# Mutating an antibody Fv against a transposase-like Mu C-terminal domain

The target is a transposase-like Mu C-terminal domain-containing protein from an unclassified Sulfuricurvum.

Target sequence: MSAVPSYSPIIREVVNGGVTFNNQRYEHEELHGYEGSDVKLDLEIDVDTEKECFRIYTMFDDEICVIEIGDVESIGELS

Starting Fv sequence: VH: DVQLQESGPGLVKPSQSLSLTCSVTGYSITGKVLWSWIRQFPGNKLEWMGYINHKGKTLFNPSLKSRFSITRDTSKNQFFLKLNSVTTEDTATYYCTRGDKKDSAIDFWGQGTSVTVSS VL: DIQLTQTTSSLSASLGDRVTISCRASQDVGKYLNWYQQKPDGTVKLLIYYASKLHSGVPSRFTASGSGRDYSLAISNLEQEDIATYFCQQGLDTPLTFGGGTKLEIK

Predicted starting complex, target first:
Amino acid sequence: MSAVPSYSPIIREVVNGGVTFNNQRYEHEELHGYEGSDVKLDLEIDVDTEKECFRIYTMFDDEICVIEIGDVESIGELS
Amino acid sequence: DVQLQESGPGLVKPSQSLSLTCSVTGYSITGKVLWSWIRQFPGNKLEWMGYINHKGKTLFNPSLKSRFSITRDTSKNQFFLKLNSVTTEDTATYYCTRGDKKDSAIDFWGQGTSVTVSS
Amino acid sequence: DIQLTQTTSSLSASLGDRVTISCRASQDVGKYLNWYQQKPDGTVKLLIYYASKLHSGVPSRFTASGSGRDYSLAISNLEQEDIATYFCQQGLDTPLTFGGGTKLEIK
């Protein structure tokens, strides 16, 4: 759907209504319907709030939810 | 047992619209899965056309542009293909399919219905 | 769009043989490579998902492997029912795309 070339997507398995990234667990009510599924995480910065978010998609690129993950200063992907 | 069955006309004239029905048995079309159309051209090339999800949201192959739509009738447990302004290049076998939202595989296929676009 | 190439379009083998069908992707698709069997009557069934996992009801003589861009499907102890065309499909990115197919015949 995006016009820009895609990077390799961040892919994680949904466990107990959440995903894990950089040793942090992120939960959302909509994820409970996807238990055991792989999902794509797209890291965004919301320009209005200046916070990092994950926009989460199925492997068919069907959007599930958005999870706020923190302020911009927490942007190290491997930390 | 989940079964998908395509129905519709086998012959359509150029510039008309192609309409096909997928009748689903053994599973509710409102389940959290993706209902898709896939077509196979002469020469075996398969093309994924798009899906409709459990909320009625759709995603289409950009190659079809605005000619293509998928709709559903949950009371009849059916979903539909409409392809406008057909040409002979739309001649194909059309399959309705189910994709499990938990992976990107297509786990159920209808038997396929042959459609010829010809004067 | 991610392109899949099955360079062998047709393949002939004897009952009891082992055959291997190849699929090459235009980019790394990781585990998101699936295999389908299309019988001569046009019916299609999922064989393999996640590059190597057998779908329910598929005989264990079907195996698959691969990663990155290069994938294969192997069929051991060929049986008459294995006469079909085999397609790979990538599930990493939409639009979902298929290889051109490899037709298997028993000589």
């Amino acid at each position: 759907m995006s016009a820009v070339p895609s990077y390799s997507p961040i892919i994680r398995e949904v466990v107990n209504g959440g995903v894990t990234f950089n040793n942090q667990r992120y939960e959302h009510e909509e994820l409970h319907g996807y238990e055991g599924s792989d999902v794509k995480l797209d890291l965004e910065i919301d320009v209005d709030t200046e916070k990092e978010c994950f926009r989460i998609y199925t492997m068919f690129d069907d959007e599930i939810c958005v999870i706020e993950i923190g302020d911009v200063e927490s942007i190290g992907e491997l930390s | 047992d989940v079964q998908l069955q395509e129905s519709g006309p086998g012959l359509v004239k150029p510039s008309q619209s192609l309409s096909l029905t997928c009748s689903v048995t053994g599973y509710s079309i409102t389940g959290k899965v993706l209902w898709s159309w896939i077509r196979q051209f002469p020469g075996n090339k398969l093309e994924w056309m798009g899906y409709i999800n459990h909320k009625g949201k759709t995603l289409f192959n950009p190659s079809l542009k605005s000619r293509f739509s998928i709709t559903r009738d949950t009371s009849k447990n059916q979903f539909f293909l409409k392809l406008n302004s057909v040409t002979t290049e739309d001649t194909a076998t059309y399959y309705c399919t189910r994709g499990d939202k938990k992976d990107s595989a297509i786990d159920f296929w209808g038997q396929g219905t042959s459609v010829t676009v010809s004067s | 769009d991610i392109q899949l190439t099955q360079t062998t379009s047709s393949l002939s083998a004897s009952l009891g043989d082992r055959v291997t069908i190849s699929c090459r992707a235009s980019q790394d698709v990781g585990k998101y490579l699936n295999w389908y069997q299309q019988k001569p009557d046009g019916t299609v069934k999922l064989l393999i998902y996640y590059a190597s996992k057998l779908h329910s009801g598929v005989p264990s003589r079907f195996t698959a492997s691969g990663s990155g861009r290069d994938y294969s499907l192997a069929i051991s102890n060929l049986e008459q029912e294995d006469i079909a065309t085999y397609f790979c499909q990538q599930g990493l990115d939409t639009p979902l795309t298929f290889g051109g197919g490899t037709k298997l015949e028993i000589k």

All structures and binding effects here are computed, not measured. Antibody residues are marked HC (heavy chain) or LC (light chain) and numbered sequentially along each chain. Residues without a chain label belong to the target.

The site includes a loop from Thr58 to Glu63, where hydrophobic Met59 and Phe60 precede three acidic residues. Helical Glu30, Gly33 and Tyr34, strand residues Ser37, Asp38 and Lys40, and a stretch from Ser6 to Ile11 also contribute. Each round mutates the parent, the best design so far, and is compared with it.

## Round 1: HC Lys32 to Ile

For HC Lys32 to Ile, the model expects binding to hold. In CDR-H1, the lysine only grazes Gly33, whereas the branched, nonpolar isoleucine packs against Gly33 and Tyr34. HC Tyr51 also gains a hydrogen bond to the Asp62 backbone. The added contacts bring no clear advantage, and the parent stays.

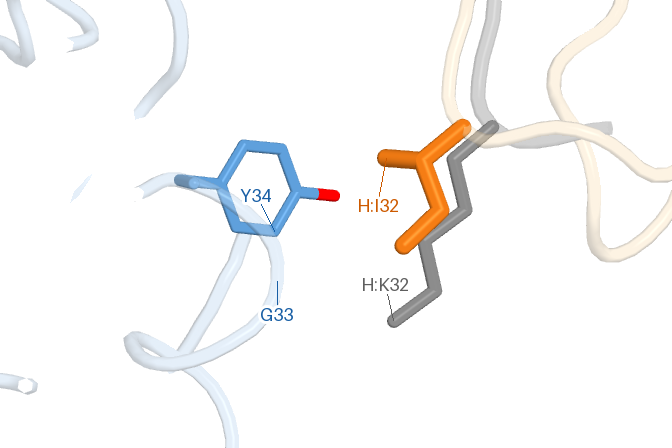
HC Lys32 to Ile beside Gly33 and Tyr34, with the old side chain gray, the new one orange and target residues blue. Each close-up shows one of several predicted models, with close polar atoms joined by dashes; the text follows the consensus of the predictions, so the two can differ.

## Round 2: HC Lys102 to Val

The HC Lys102 to Val variant is predicted to bind worse and is dropped. The CDR-H3 lysine packs on Ser37, but with valine the model cannot place the antibody reliably. A long, positive side chain may suit this acidic neighborhood better than a short, nonpolar one.

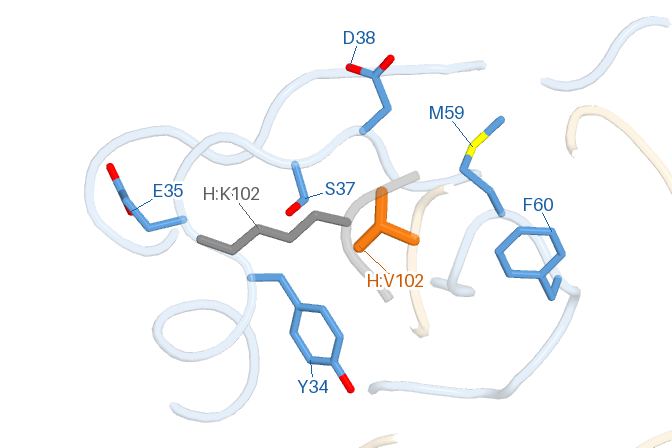
HC Lys102 to Val, with Tyr34, Glu35, Ser37, Asp38, Met59 and Phe60.

## Round 3: HC unchanged, LC Leu96 to Gln

Per the model, LC Leu96 to Gln probably lowers affinity. This CDR-L3 leucine rests against Phe60, and the variant has no dependable pose. A polar amide is plausibly a poorer partner for the aromatic ring. Leucine stays.

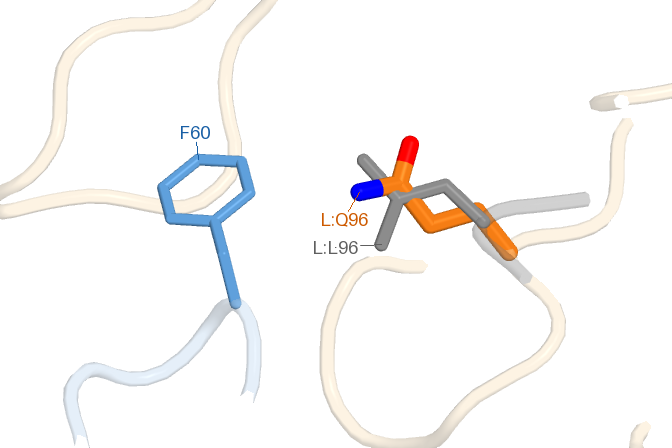
LC Leu96 to Gln beside Phe60.

## Round 4: LC Leu96 to Asp

LC Leu96 to Asp, applied to the same parent, yields a looser predicted binder, again with an uncertain pose. Burying a carboxylate against Phe60 would cost it its water shell. Both polar replacements are discarded, which suggests that this position needs a hydrophobic side chain.

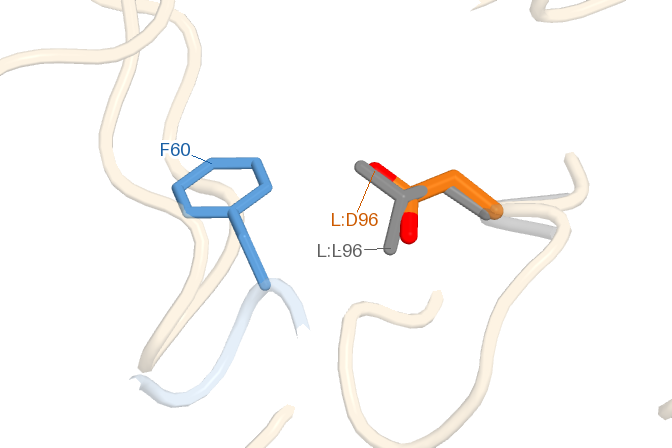
LC Leu96 to Asp beside Phe60, with the variant laid onto the parent's pose.

## Round 5: HC Leu34 to Asn

In the modelled complex, HC Leu34 to Asn is an affinity-reducing mutation. This CDR-H1 leucine also packs on Phe60, and with asparagine no convincing pose emerges. The two side chains are similar in size, so polarity is the likely problem. The parent is retained.

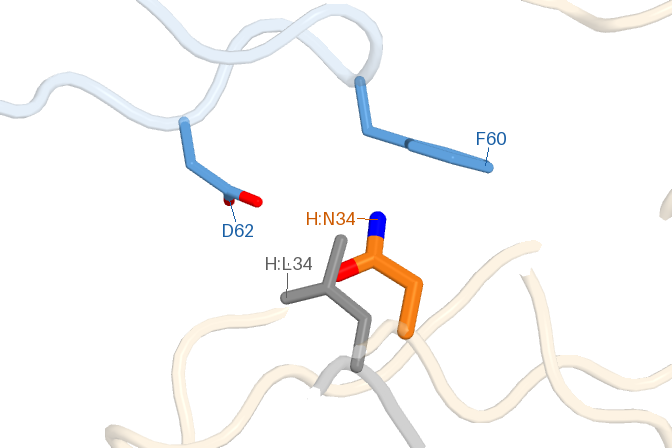
HC Leu34 to Asn, with Phe60 and Asp62.

## Round 6: HC Ser104 to Ala and LC Asp93 to Ser

In silico, affinity improves greatly with HC Ser104 to Ala and LC Asp93 to Ser, and the pair becomes the parent. In CDR-H3, HC Ser104 packs on Met59 alone, while alanine, lacking the hydroxyl, packs on both Met59 and Phe60.

In CDR-L3, LC Asp93 holds a negative charge near Asp61. Serine removes that charge and packs on Tyr7. LC Gln27 also comes to lie against Ser6 and Tyr7, hydrogen bonding to the Tyr7 backbone. Better hydrophobic packing and reduced repulsion are both plausible causes, and this round cannot separate them.

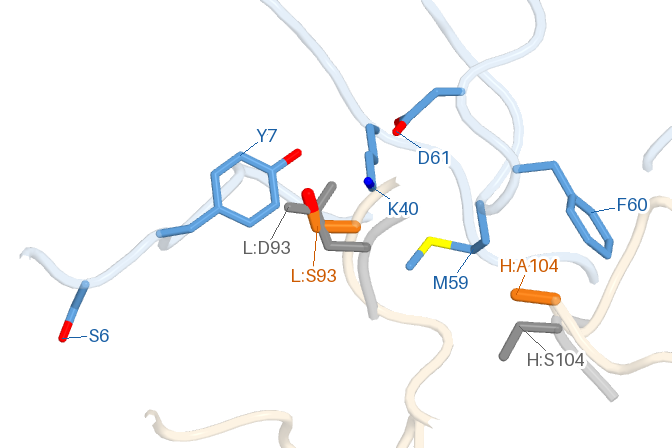
HC Ser104 to Ala and LC Asp93 to Ser, with Ser6, Tyr7, Lys40, Met59, Phe60 and Asp61.

## Round 7: HC Tyr51 to Met and LC Gln27 to Val

For HC Tyr51 to Met with LC Gln27 to Val, the model expects binding to fall. Methionine preserves the CDR-H2 packing on Phe60 and Asp62 but loses the tyrosine's hydrogen bond to the Asp61 backbone. Valine in CDR-L1 still touches Tyr7, but gives up Ser6 and the bond to the Tyr7 backbone. HC Lys101 also shifts its hydrogen bond from Gly33 to Tyr34. Either lost polar group could be responsible, and neither mutation is kept.

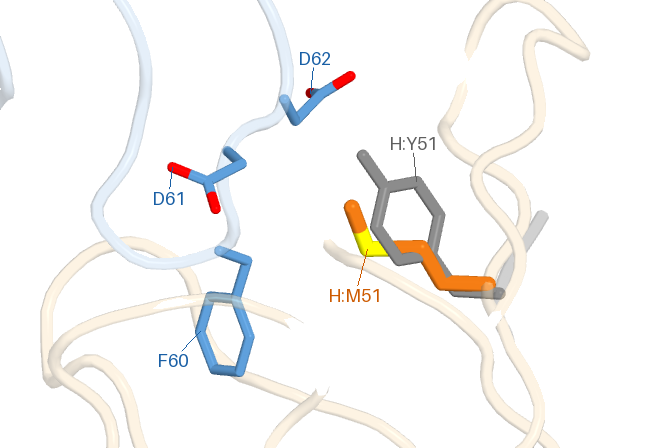
HC Tyr51 to Met, with Phe60, Asp61 and Asp62.

## Round 8: HC Lys101 to Pro

The HC Lys101 to Pro variant is a keeper, predicted to bind better, and becomes the parent. The lysine packs on Tyr34 and hydrogen bonds to the Gly33 backbone. Proline instead packs on Thr58 and forms a backbone-to-backbone hydrogen bond with Met59. Its ring restricts the main chain and may hold CDR-H3 in a shape that fits the target loop.

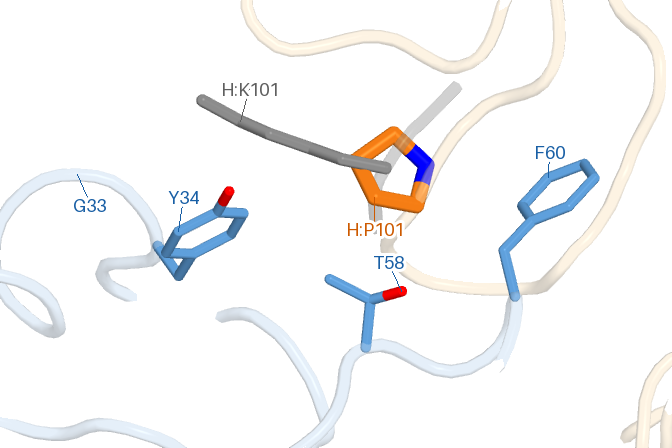
HC Lys101 to Pro, with Gly33, Tyr34, Thr58 and Phe60.

## Round 9: HC Lys55 to Tyr and LC Gln27 to Phe

Per the model, HC Lys55 to Tyr with LC Gln27 to Phe probably lowers affinity sharply. In CDR-H2, lysine and tyrosine alike only brush Glu30. The LC phenylalanine spreads over Val4, Pro5, Tyr7 and Ser8 but loses the glutamine's hydrogen bond.

The LC amino terminus gains contacts too, while HC Pro101 loses its bond to Met59, and HC Ala104 and HC Ile106 leave Phe60. Packing at the edge may come at the center's expense, though neither mutation is tested alone. The parent stays.

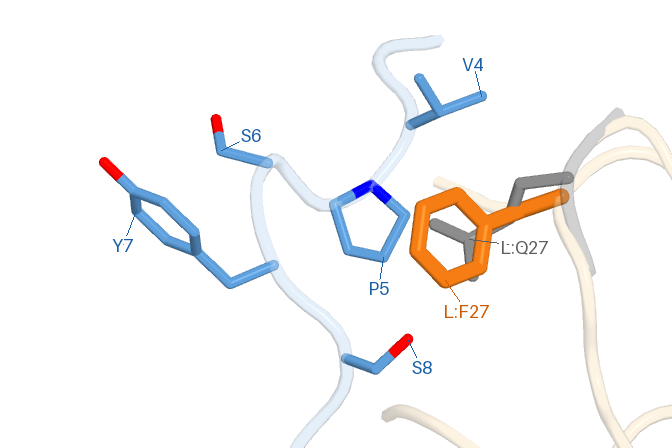
LC Gln27 to Phe, with Val4, Pro5, Ser6, Tyr7 and Ser8.

## Round 10: LC Ser93 to Asp

LC Ser93 to Asp yields a predicted binder equivalent to the parent, so serine remains. Aspartate keeps the Tyr7 contact while restoring the like charge near Asp61, and some CDR-H3 contacts lapse. The repulsion seems to cost little. This points to HC Ala104 as the main contributor in round 6, although the background now includes HC Pro101.

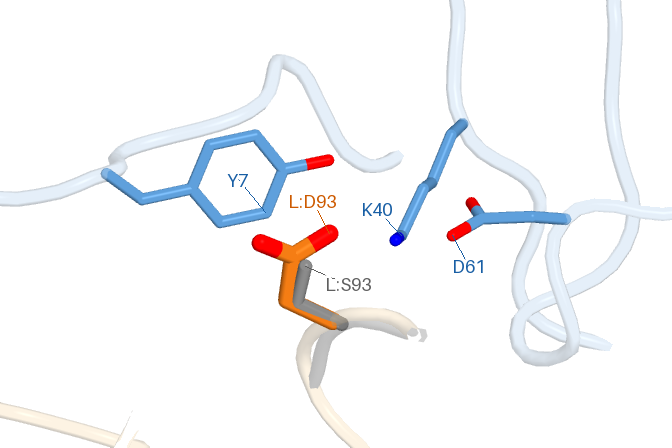
LC Ser93 to Asp, with Tyr7, Lys40 and Asp61.

## Round 11: LC Gly91 to Arg

In the modelled complex, LC Gly91 to Arg is strongly affinity-reducing and is discarded. The CDR-L3 glycine sits just within reach of Met59. Arginine only skims Met59 and Asp38, forming no salt bridge. HC Lys32 gains one with Glu30, but HC Pro101 and HC Ala104 lose contacts with Met59, and HC Ile106 with Phe60. The bulky side chain probably crowds CDR-H3.

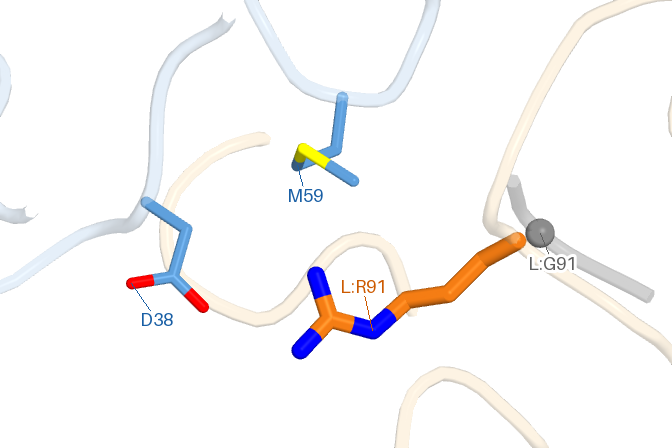
LC Gly91 to Arg, with Asp38 and Met59.

## Round 12: HC Lys55 to Leu and HC Pro101 to Ala

In silico, affinity declines steeply with HC Lys55 to Leu and HC Pro101 to Ala, so the parent stands. Leucine loses the lysine's faint contact with Glu30. Alanine reproduces the proline's contacts with Thr58 and Met59, while HC Ile106 leaves Phe60. These small differences do not explain so large a fall. Lost charge or a more flexible CDR-H3 could contribute.

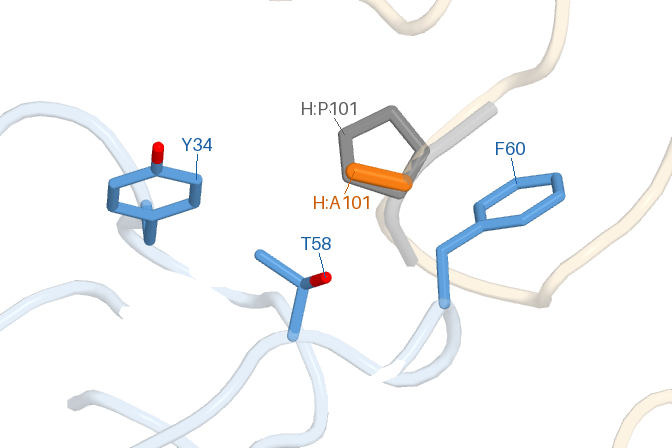
HC Pro101 to Ala, with Tyr34, Thr58 and Phe60.

## Round 13: HC Lys32 to Ile

For HC Lys32 to Ile on the current parent, the model expects binding to rise, and the mutation is carried forward. The lysine here packs on Tyr34, and isoleucine adds Gly33, whose lack of a side chain allows a close approach. HC Tyr51 trades a hydrogen bond to Asp62 for one to the Phe60 backbone, while HC Pro101 loses its Met59 bond and HC Lys102 leaves Ser37. The same mutation is neutral in round 1, so its value appears to depend on the intervening changes.

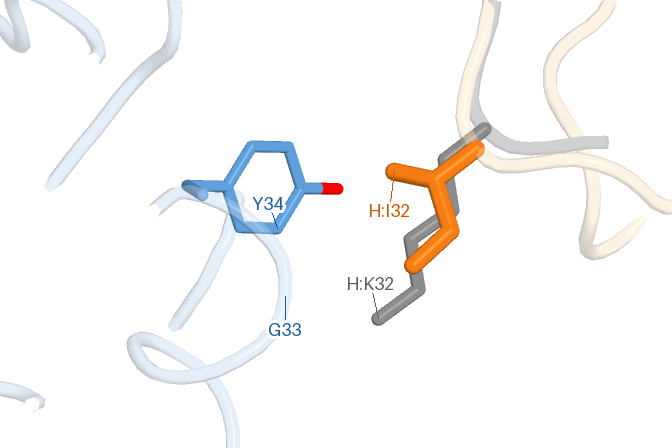
HC Lys32 to Ile, with Gly33 and Tyr34.

## Round 14: HC Asp100 to Glu

The HC Asp100 to Glu variant is dropped, with weaker predicted binding. Both acids make only marginal contact with Phe60, and HC Tyr51 switches its hydrogen bond from the Phe60 backbone back to Asp62. The contacts offer little explanation, though the extra methylene may disturb CDR-H3.

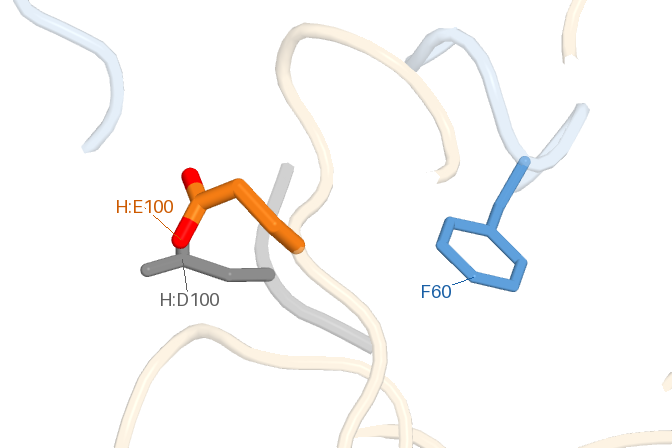
HC Asp100 to Glu beside Phe60.

## Round 15: HC Ile32 to Lys and HC Gly99 to Ala

Per the model, HC Ile32 to Lys with HC Gly99 to Ala probably does not alter affinity, and the parent stays. Lysine keeps the packing on Gly33 and Tyr34. In CDR-H3, alanine's methyl group packs on Phe60, which glycine scarcely reaches, and HC Pro101 joins it. Meanwhile, the parent's salt bridges from HC Lys55 to Glu30 and from HC Lys57 to Glu63 disappear. Gains and losses may cancel.

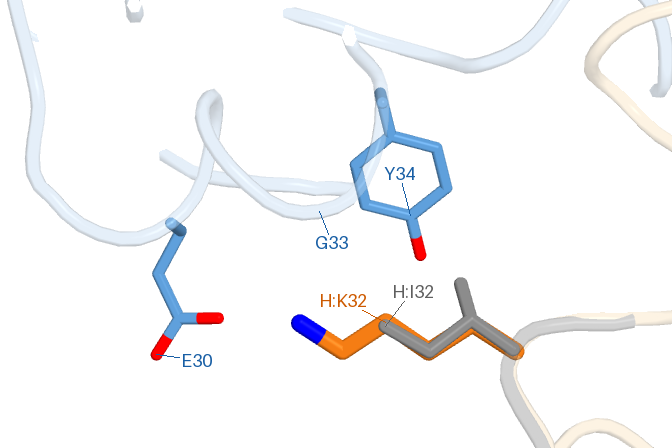
HC Ile32 to Lys, with Glu30, Gly33 and Tyr34.

## The final design

The best design is the round 13 variant, which combines HC Lys32 to Ile, HC Lys101 to Pro, HC Ser104 to Ala and LC Asp93 to Ser. Its interface is confidently modelled, and it is predicted to bind far better than the starting Fv.

Final Fv sequence: VH: DVQLQESGPGLVKPSQSLSLTCSVTGYSITGIVLWSWIRQFPGNKLEWMGYINHKGKTLFNPSLKSRFSITRDTSKNQFFLKLNSVTTEDTATYYCTRGDPKDAAIDFWGQGTSVTVSS VL: DIQLTQTTSSLSASLGDRVTISCRASQDVGKYLNWYQQKPDGTVKLLIYYASKLHSGVPSRFTASGSGRDYSLAISNLEQEDIATYFCQQGLSTPLTFGGGTKLEIK

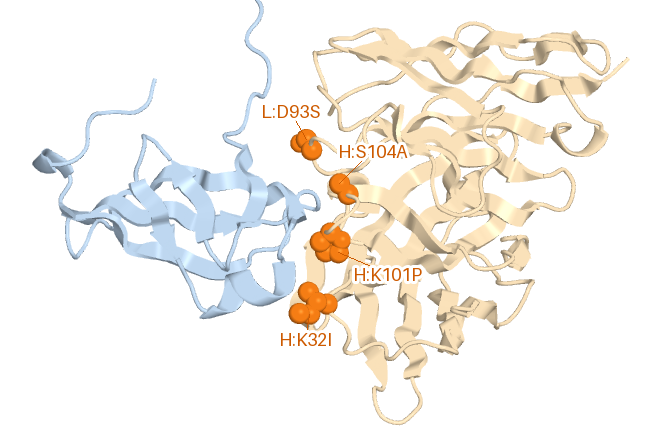
The final complex, with the target pale blue, the antibody pale orange and the mutated side chains as orange spheres.

## What this target wants from a binder

The predictions favor a close, nonpolar fit around Met59 and Phe60, with leucines at HC 34 and LC 96 and a small alanine at HC 104. They also favor proline at HC 101 against Thr58 and Tyr34 and, in that setting, isoleucine at HC 32 against Gly33 and Tyr34.

Around this center, the preferred design uses polar partners. HC Tyr51, HC Asn53 and LC Thr94 hydrogen bond to the loop around Asp61 and Asp62, LC Tyr32 to Asp38, and LC Gln27 to the Tyr7 backbone. HC Lys55, HC Lys57 and LC Lys31 pair with Glu30, Glu63 and Asp38, respectively, although their individual value is untested. LC 93 tolerates serine or aspartate.

The predictions disfavor polar replacements for the leucines on Phe60, arginine in place of LC Gly91, valine at HC 102 and glutamate at HC 100. Extra contacts at the rim do not appear to compensate for a looser hold on Met59 and Phe60.